Side-chain substitutions in an antibody Fv modelled against a Helicobacter DUF7768 protein

The target is a DUF7768 domain-containing protein from Helicobacter.

Target sequence: MEEPKLICYVASPVKNILELENYTPKAWQRVMDMAESGCREVKERGYIPLSPVLLFAKVYCEEKQREEALKDGLALLAKCHCFYEVKSAYKSEGVAKEREVAIDLGLALLN

Starting Fv, with heavy (H:) and light (L:) chains each numbered sequentially: VH: EVQLVESGGGLVQPGGSLRLSCAASEFTDDSYAMSWVRQAPGKGLEWVSVILYLDLTFYADSVKGRFTISRDSSKNTLYLQMNSLRAEDTAVYYCARKRLAGELEYWGQGTLVTVSS VL: DIQMTQPPSPLFASVGDRVTITCRASQSVNDRLAWYQQKPGKAPKLLIYKASSLQSGVPSRFSGSGSETEFTLTISSLQPDDFATYYCQQSFKLPWTFGQGTKVEIK

Backbone model:
Amino acid sequence: MEEPKLICYVASPVKNILELENYTPKAWQRVMDMAESGCREVKERGYIPLSPVLLFAKVYCEEKQREEALKDGLALLAKCHCFYEVKSAYKSEGVAKEREVAIDLGLALLN
Amino acid sequence: EVQLVESGGGLVQPGGSLRLSCAASEFTDDSYAMSWVRQAPGKGLEWVSVILYLDLTFYADSVKGRFTISRDSSKNTLYLQMNSLRAEDTAVYYCARKRLAGELEYWGQGTLVTVSS
Amino acid sequence: DIQMTQPPSPLFASVGDRVTITCRASQSVNDRLAWYQQKPGKAPKLLIYKASSLQSGVPSRFSGSGSETEFTLTISSLQPDDFATYYCQQSFKLPWTFGQGTKVEIK
């Protein structure tokens, strides 16, 4: 019997990009592109990618539901096996906090 | 140095409720995690619950559904709401601040909970 | 759940002895292993984290070693202050679990 692939939480910056670029459609596209790039990398490594950014973008309102989205993202992180941080020039405190939680929960860090 | 002081322990009937408090001397950032650990008289240590970043919470199976961990950062206080108490919940309850990866660096003195008819 | 097993208590020793306490995990915990000392009526005190890192303020006669499933706490020269109960704890995966404790008593 083939063992199921492990699920990898893909962490990528959101707020840092949006605030720097004034919440423009181009800023949002960059956020989505980063998340997608991370997911492709994780998928190519043989994991099931799970990005809260891609999953929540059309369901949660960033202005009104950011805290809810962050909490729900951490709940998903807790169900994953691995953690992958998208490399970027944007410094993200949110991603750093997600990494700390991943360590606390014993997730395998891919990077 | 972080100082932790538990309170709220006491004698309670089976099926009863108690709320434990843990006052901390400081919460210097919001990335710290807090945990409750208990020790039945003459027995070893048992992890009970943890609260992580953005109030992500986890519980030991023995207390899941009956105990609720929470915190009020404006008061530097951690809480453990204990409902439907059983005799086997009798223990000294310690609050502890987590270092990283589950290591418990700072501990309070403990508060005794006795569940007895 | 990951079960942590320590040797039976008590462990008898004399001042000046080299004391070793082992801890075995039912599955790999990598290096996410901590050691605590507890004296009667007191809260536990963290001694070692990440299997081998010495907590600030802990005497250098304490050391930790091991990885994966087998871990050892060593007291190089037992002092009178070291008669206590020692617990290992894995922090690799929730629920975090402790060994049952090993009490070091005077011989």

All structures and effects described here are computed predictions, and none has been confirmed by experiment.

The variant combining H:Ser31Asp, H:Leu100His and L:Arg32Lys is classed as affinity-reducing in the prediction, relative to the starting template. In the template, H:Ser31 of CDR-H1 hydrogen-bonds to target Lys97, while H:Leu100 and L:Arg32 graze target Asp104 and Ile103, respectively. Aspartate might seem a natural partner for the lysine, but the variant cannot be placed reliably, and the three effects cannot be separated. The template is retained.

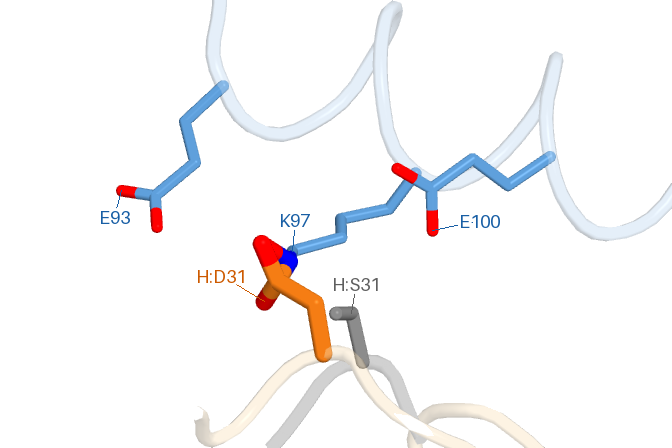
H:Ser31Asp beside target Glu93, Lys97 and Glu100, with the old side chain in gray, the new one in orange and target residues in blue. Each close-up shows one of several predicted models, with close polar atoms joined by dashes; the text counts only contacts that most of the models share.

With H:Phe58Trp, the modelled interaction is severely undermined. The phenylalanine, in CDR-H2, lies against target Ala78 and Leu105, a small nonpolar patch well suited to a phenyl ring. Tryptophan leaves the binding orientation uncertain, perhaps because its larger ring system does not fit there. Phenylalanine stays.

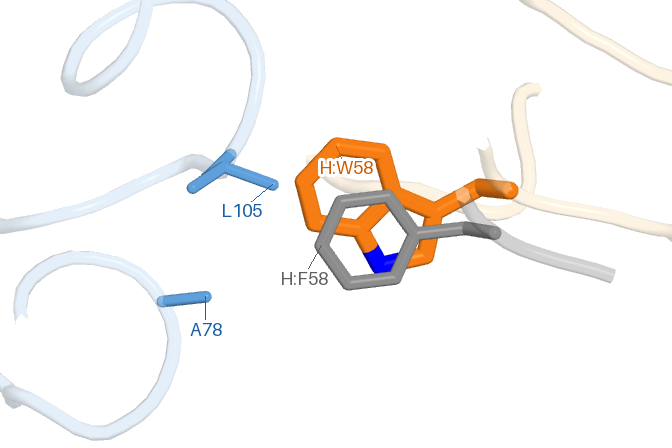
H:Phe58Trp with target Ala78 and Leu105.

There is reason to expect that L:Trp96Phe makes binding weaker. The CDR-L3 tryptophan only brushes target Asp104, yet the smaller ring yields no dependable model of the complex. So marginal a contact does not explain the loss, and the template is unchanged.

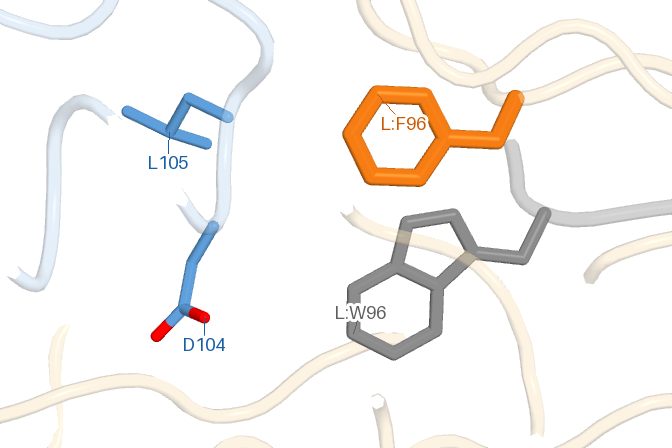
L:Trp96Phe with target Asp104 and Leu105.

The variant carrying H:Ser31Tyr, H:Leu52Lys and H:Ala101Tyr behaves in the model as a badly compromised binder. In the template, H:Ser31 bonds to target Lys97, H:Leu52 rests against target Asp104, and the backbone of H:Ala101 in CDR-H3 hydrogen-bonds to that same aspartate. No clear binding mode survives. Two tyrosines in place of small residues may crowd this close approach, although no single substitution can be blamed. None is kept.

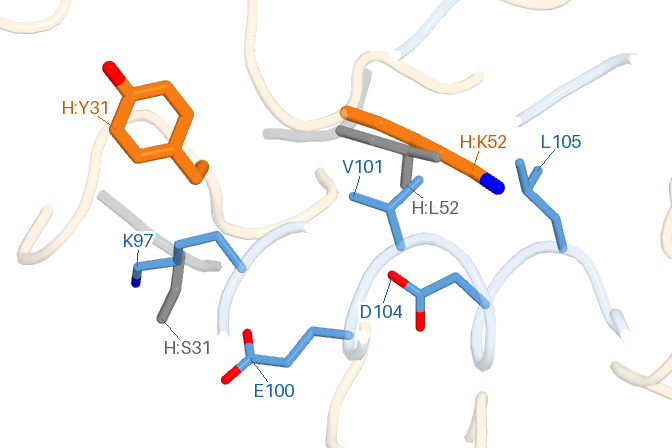
H:Ser31Tyr and H:Leu52Lys, laid onto the template's pose, with target Lys97, Glu100, Val101, Asp104 and Leu105.

When introduced together, H:Ser31His, H:Leu54Gln and L:Trp96Tyr greatly impair predicted binding. H:Leu54 of CDR-H2 normally nestles against target Leu70, Lys71 and Leu74, and glutamine would bring a polar amide to this largely nonpolar helical surface. That is one plausible cost, but the serine that bonds to target Lys97 and the tryptophan near target Asp104 change too. The complex is poorly defined, and the variant is set aside.

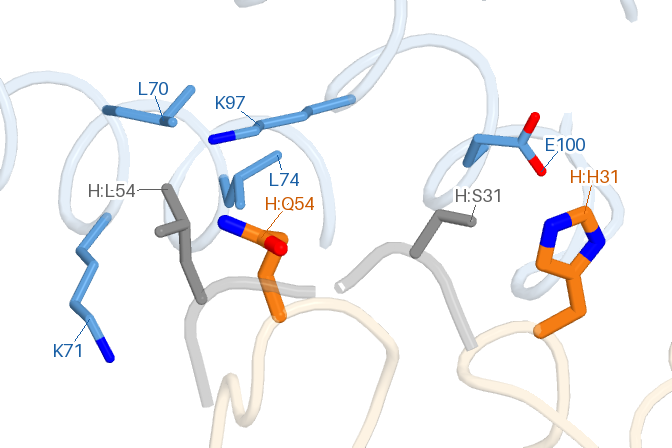
H:Leu54Gln and H:Ser31His with target Leu70, Lys71, Leu74, Lys97 and Glu100.

The H:Tyr53Phe variant's predicted binding falls far below the template's. This CDR-H2 tyrosine lies across target Leu74, Lys97 and Val101. Phenylalanine preserves the ring and removes only the hydroxyl, yet the Fv no longer docks convincingly. The hydroxyl appears to matter, although it has no identified hydrogen bond to the target and the contacts do not reveal its role. Tyrosine stays.

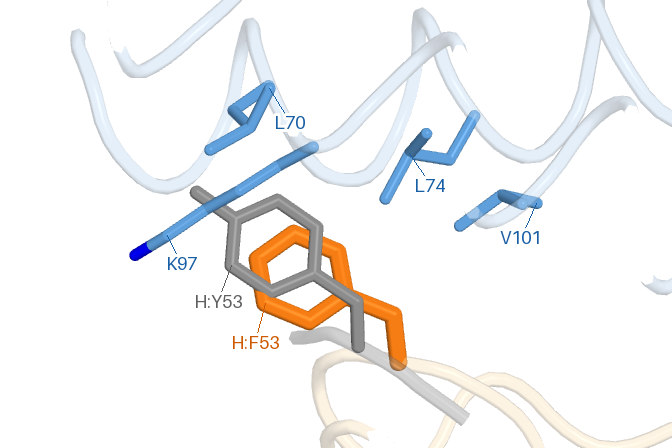
H:Tyr53Phe with target Leu70, Leu74, Lys97 and Val101.

The combination of H:Glu103Pro, L:Lys93Arg and L:Trp96Phe is classed as strongly affinity-enhancing in the prediction. Neither glutamate nor proline at H:103 makes a lasting target contact. At L:93, a glancing contact moves from target Leu105 to Gly106, and L:Phe96 now sits against target Asp104, which the tryptophan only skimmed. H:Ala101 gains contacts with target Glu100 and Ile103, while H:Lys98 loses its packing against Asp104 but keeps its salt bridge to it.

Proline may restrict the shape of CDR-H3, and removing the glutamate may ease the approach to an acidic surface, but neither idea is tested in isolation. Since L:Trp96Phe is unfavorable alone, the gain evidently depends on one or both of its companions. This variant becomes the template, with all three substitutions.

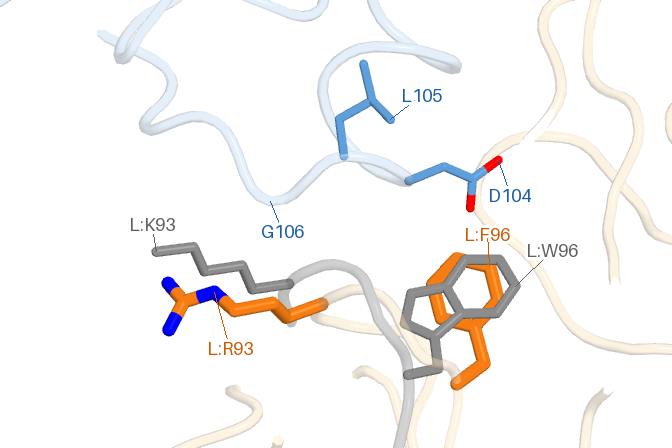
L:Trp96Phe and L:Lys93Arg with target Asp104, Leu105 and Gly106.

Due to H:Leu52Met, the modelled interaction is undermined. Methionine meets target Asp104 just as leucine does in this CDR-H2 position, so no lost contact accounts for the decline. The branched, less flexible leucine may simply fill the space better, and it is retained.

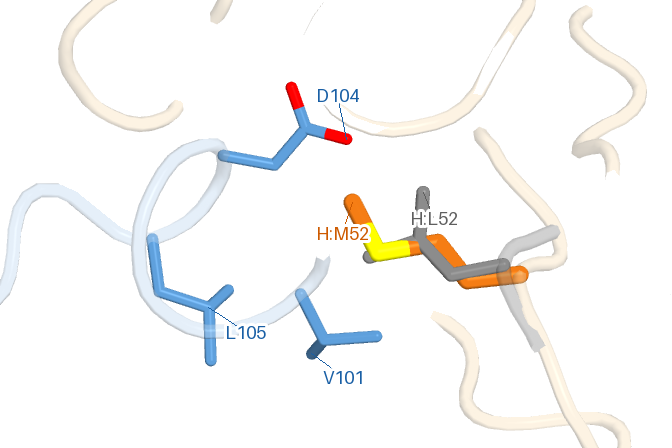
H:Leu52Met with target Val101, Asp104 and Leu105.

L:Ser91Asn is expected to make binding neither stronger nor weaker. Both of these small polar side chains in CDR-L3 have only a marginal contact with target Asp104, and the amide adds no new bond to the target. The template keeps its serine.

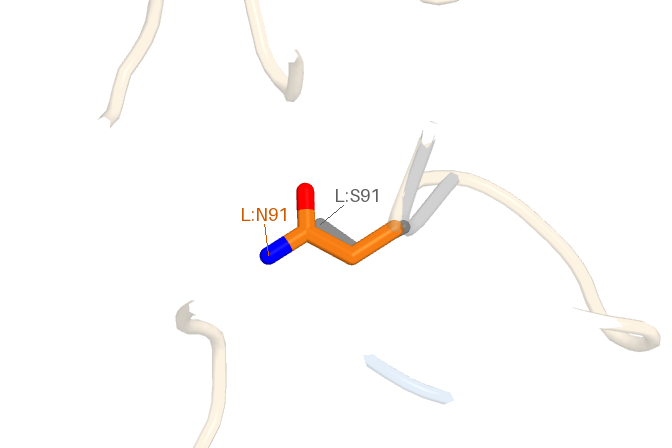
L:Ser91Asn, with no target residue close enough to be drawn.

The variant with H:Leu52Tyr, H:Leu56Val and H:Lys98Tyr behaves as a much poorer binder in the model. In the template, H:Leu52 adjoins target Asp104, H:Leu56 skirts target Leu74, Val101 and Leu105, and H:Lys98 of CDR-H3 forms the salt bridge to Asp104. Tyrosine cannot supply the lysine's positive charge, which is a likely cost, though the other changes may contribute. The variant has no trustworthy placement and is dropped.

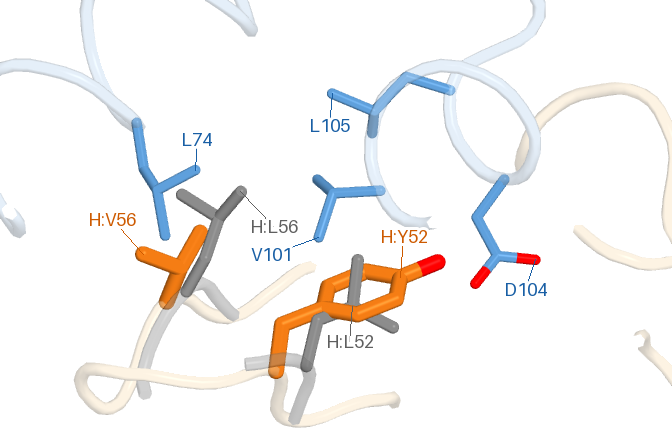
H:Leu52Tyr and H:Leu56Val, laid onto the template's pose, with target Leu74, Val101, Asp104 and Leu105.

When introduced into the template, H:Leu54Phe sharply impairs predicted binding. The leucine fits against target Leu70 and Leu74, one helical turn apart, whereas phenylalanine leaves the complex unresolved. Together with the earlier glutamine variant, this suggests that the site calls for a particular aliphatic shape as well as nonpolar character. Leucine stays.

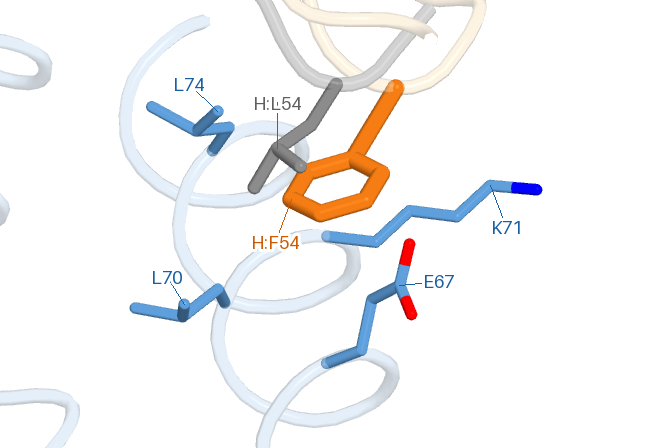
H:Leu54Phe with target Glu67, Leu70, Lys71 and Leu74.

The H:Leu56Ile variant underperforms the template by a wide margin in predicted binding. Leucine at this CDR-H2 position lightly touches target Leu74, Val101 and Leu105, while isoleucine presses more firmly on Leu74 alone. The contacts hardly explain so large a loss. Branching at the beta carbon may disturb the loop, so a firmer local contact need not mean a better interface. The substitution is not kept.

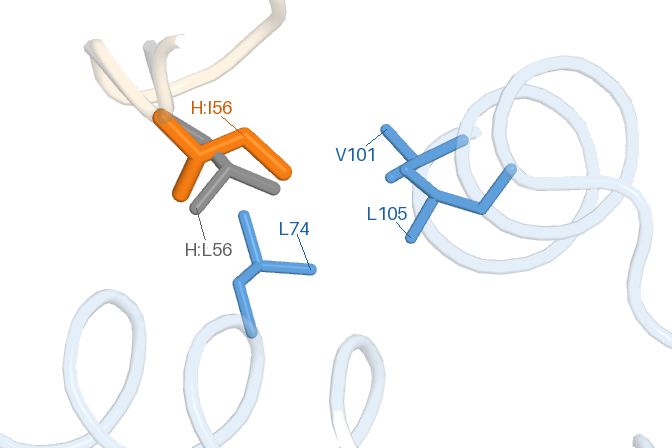
H:Leu56Ile with target Leu74, Val101 and Leu105.

H:Leu104Ile is classed as affinity-neutral in the prediction. Neither isomer at this CDR-H3 position is in regular contact with the target, which probably explains why the same exchange that is costly at H:56 is tolerated here. The template is unchanged.

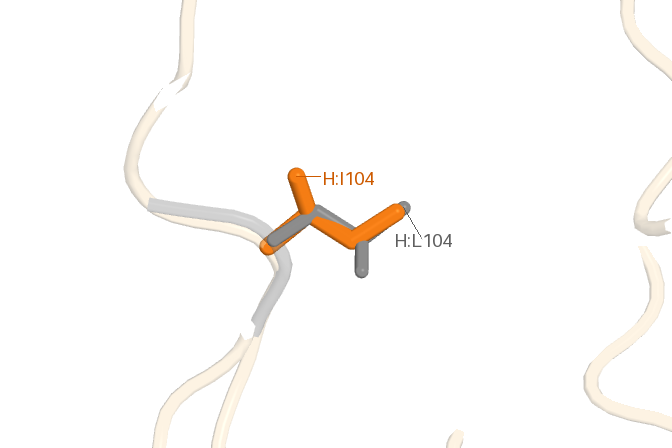
H:Leu104Ile, with no target residue near enough to be shown.

With H:Leu100Glu, the modelled interaction is greatly undermined. In the current template, this CDR-H3 leucine leans on target Glu100. The substitution would put a carboxylate next to that glutamate and near target Asp104, and no stable arrangement emerges. Charge repulsion and the loss of nonpolar surface are both plausible causes. Leucine is retained.

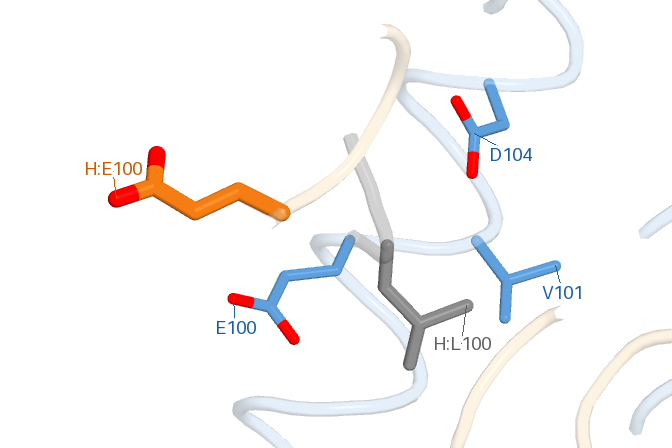
H:Leu100Glu, laid onto the template's pose, with target Glu100, Val101 and Asp104.

There is reason to expect that H:Leu56Val, H:Arg99Leu and L:Phe96Trp together make binding weaker. Like isoleucine, valine at H:56 settles against target Leu74. Replacing H:Arg99 removes a positive charge and a faint contact with target Asp104, while the restored tryptophan meets Asp104 as phenylalanine does. A salt bridge appears between H:Asp30 and target Lys97, and H:Phe58 gains contact with target Ala78, yet the variant still falls short. Beta branching or the lost charge could be responsible, but neither is isolated. The template stands.

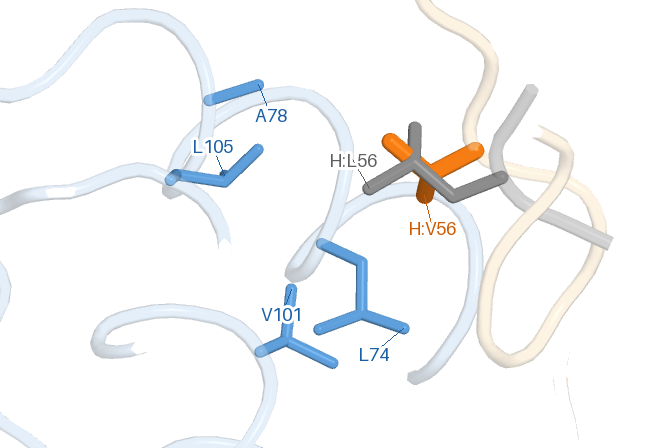
H:Leu56Val with target Leu74, Ala78, Val101 and Leu105.

The variant combining H:Leu52Phe, H:Leu100Glu and L:Leu94Arg behaves as a severely compromised binder in the model. It alters the leucines adjoining target Asp104 and Glu100, along with a CDR-L3 leucine at the edge of target Asp104 and Leu105, and its position on the target becomes uncertain. H:Leu100Glu is very damaging alone and could account for the result, so little is learned about the other two. None is carried forward.

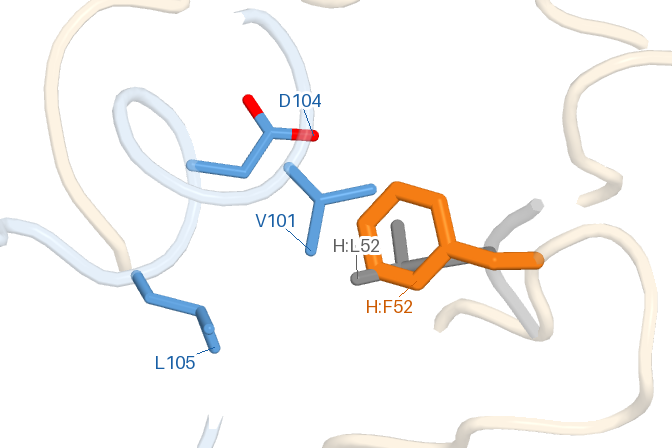
H:Leu52Phe with target Val101, Asp104 and Leu105.

When introduced as a set, H:Leu54Asn, H:Phe58Leu and L:Phe96Val greatly impair predicted binding. The original side chains cover target Leu70 and Leu74, Leu105, and Asp104, respectively. Each replacement is smaller, and asparagine is polar as well, so thinner packing across the interface may be why no credible complex forms. The individual costs are unknown, and the template is retained.

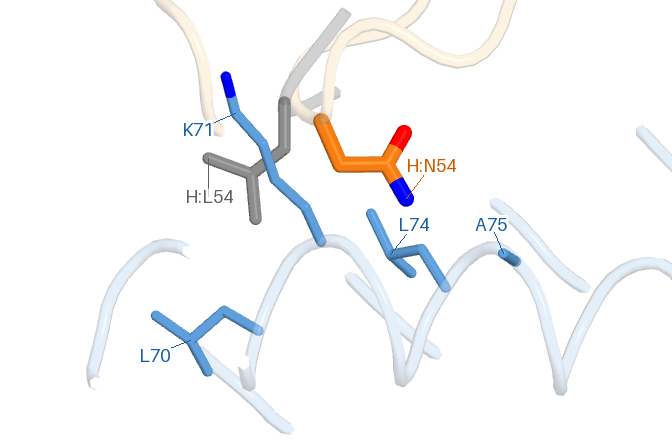
H:Leu54Asn, laid onto the template's pose, with target Leu70, Lys71, Leu74 and Ala75.

The L:Leu94Pro variant outperforms the template in predicted binding. Leucine only grazes target Asp104 and Leu105, whereas proline sits directly against Leu105. Its neighbors also close in, L:Phe92 on target Gly106 and L:Arg93 on target Leu105. The ring may hold CDR-L3 in a shape that suits the end of the target helix while offering a compact nonpolar surface. This variant becomes the template.

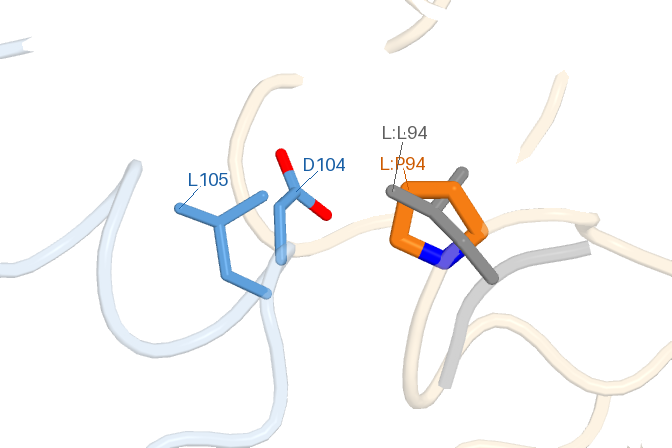
L:Leu94Pro with target Asp104 and Leu105.

The best design overall carries H:Glu103Pro, L:Lys93Arg, L:Leu94Pro and L:Trp96Phe. It is predicted to bind far better than the starting Fv, and its interface is modelled with confidence.

Final sequences: VH: EVQLVESGGGLVQPGGSLRLSCAASEFTDDSYAMSWVRQAPGKGLEWVSVILYLDLTFYADSVKGRFTISRDSSKNTLYLQMNSLRAEDTAVYYCARKRLAGPLEYWGQGTLVTVSS VL: DIQMTQPPSPLFASVGDRVTITCRASQSVNDRLAWYQQKPGKAPKLLIYKASSLQSGVPSRFSGSGSETEFTLTISSLQPDDFATYYCQQSFRPPFTFGQGTKVEIK

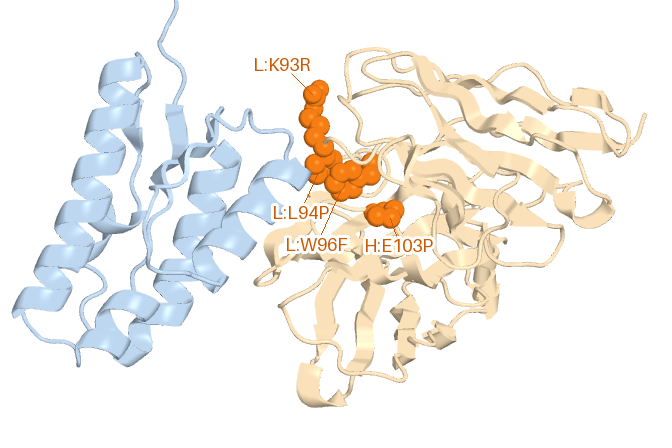
The whole final complex, with the target in pale blue, the binder in pale orange and the side chains that differ from the start as orange spheres.

The predictions favor a binder that covers the target's helical nonpolar surface with closely fitted side chains. H:Tyr53, with its hydroxyl intact, spans target Leu74, Lys97 and Val101, H:Leu54 meets target Leu70 and Leu74, and H:Phe58 meets target Leu105. Leucine is also preferred at H:52 and H:56. Around target Asp104, the favored arrangement is a positive charge from H:Lys98, a backbone hydrogen bond from the small H:Ala101 and, in the context of the accompanying substitutions, a phenyl ring at L:96. Nonpolar H:Leu100 and H:Ala101 lie against target Glu100, and H:Ala101 and L:Arg32 against target Ile103. At the helix end, proline at L:94 and arginine at L:93 meet target Leu105, while L:Phe92 forms a backbone hydrogen bond with target Gly106. Proline at H:103 belongs to the favored combination without contacting the target.

The predictions argue against larger rings at H:54 and H:58, beta branching at H:56 and a negative charge at H:100. Even conservative exchanges fare poorly in CDR-H2, and the modelled gains come instead from changes in CDR-H3 and CDR-L3 that leave those CDR-H2 side chains in place.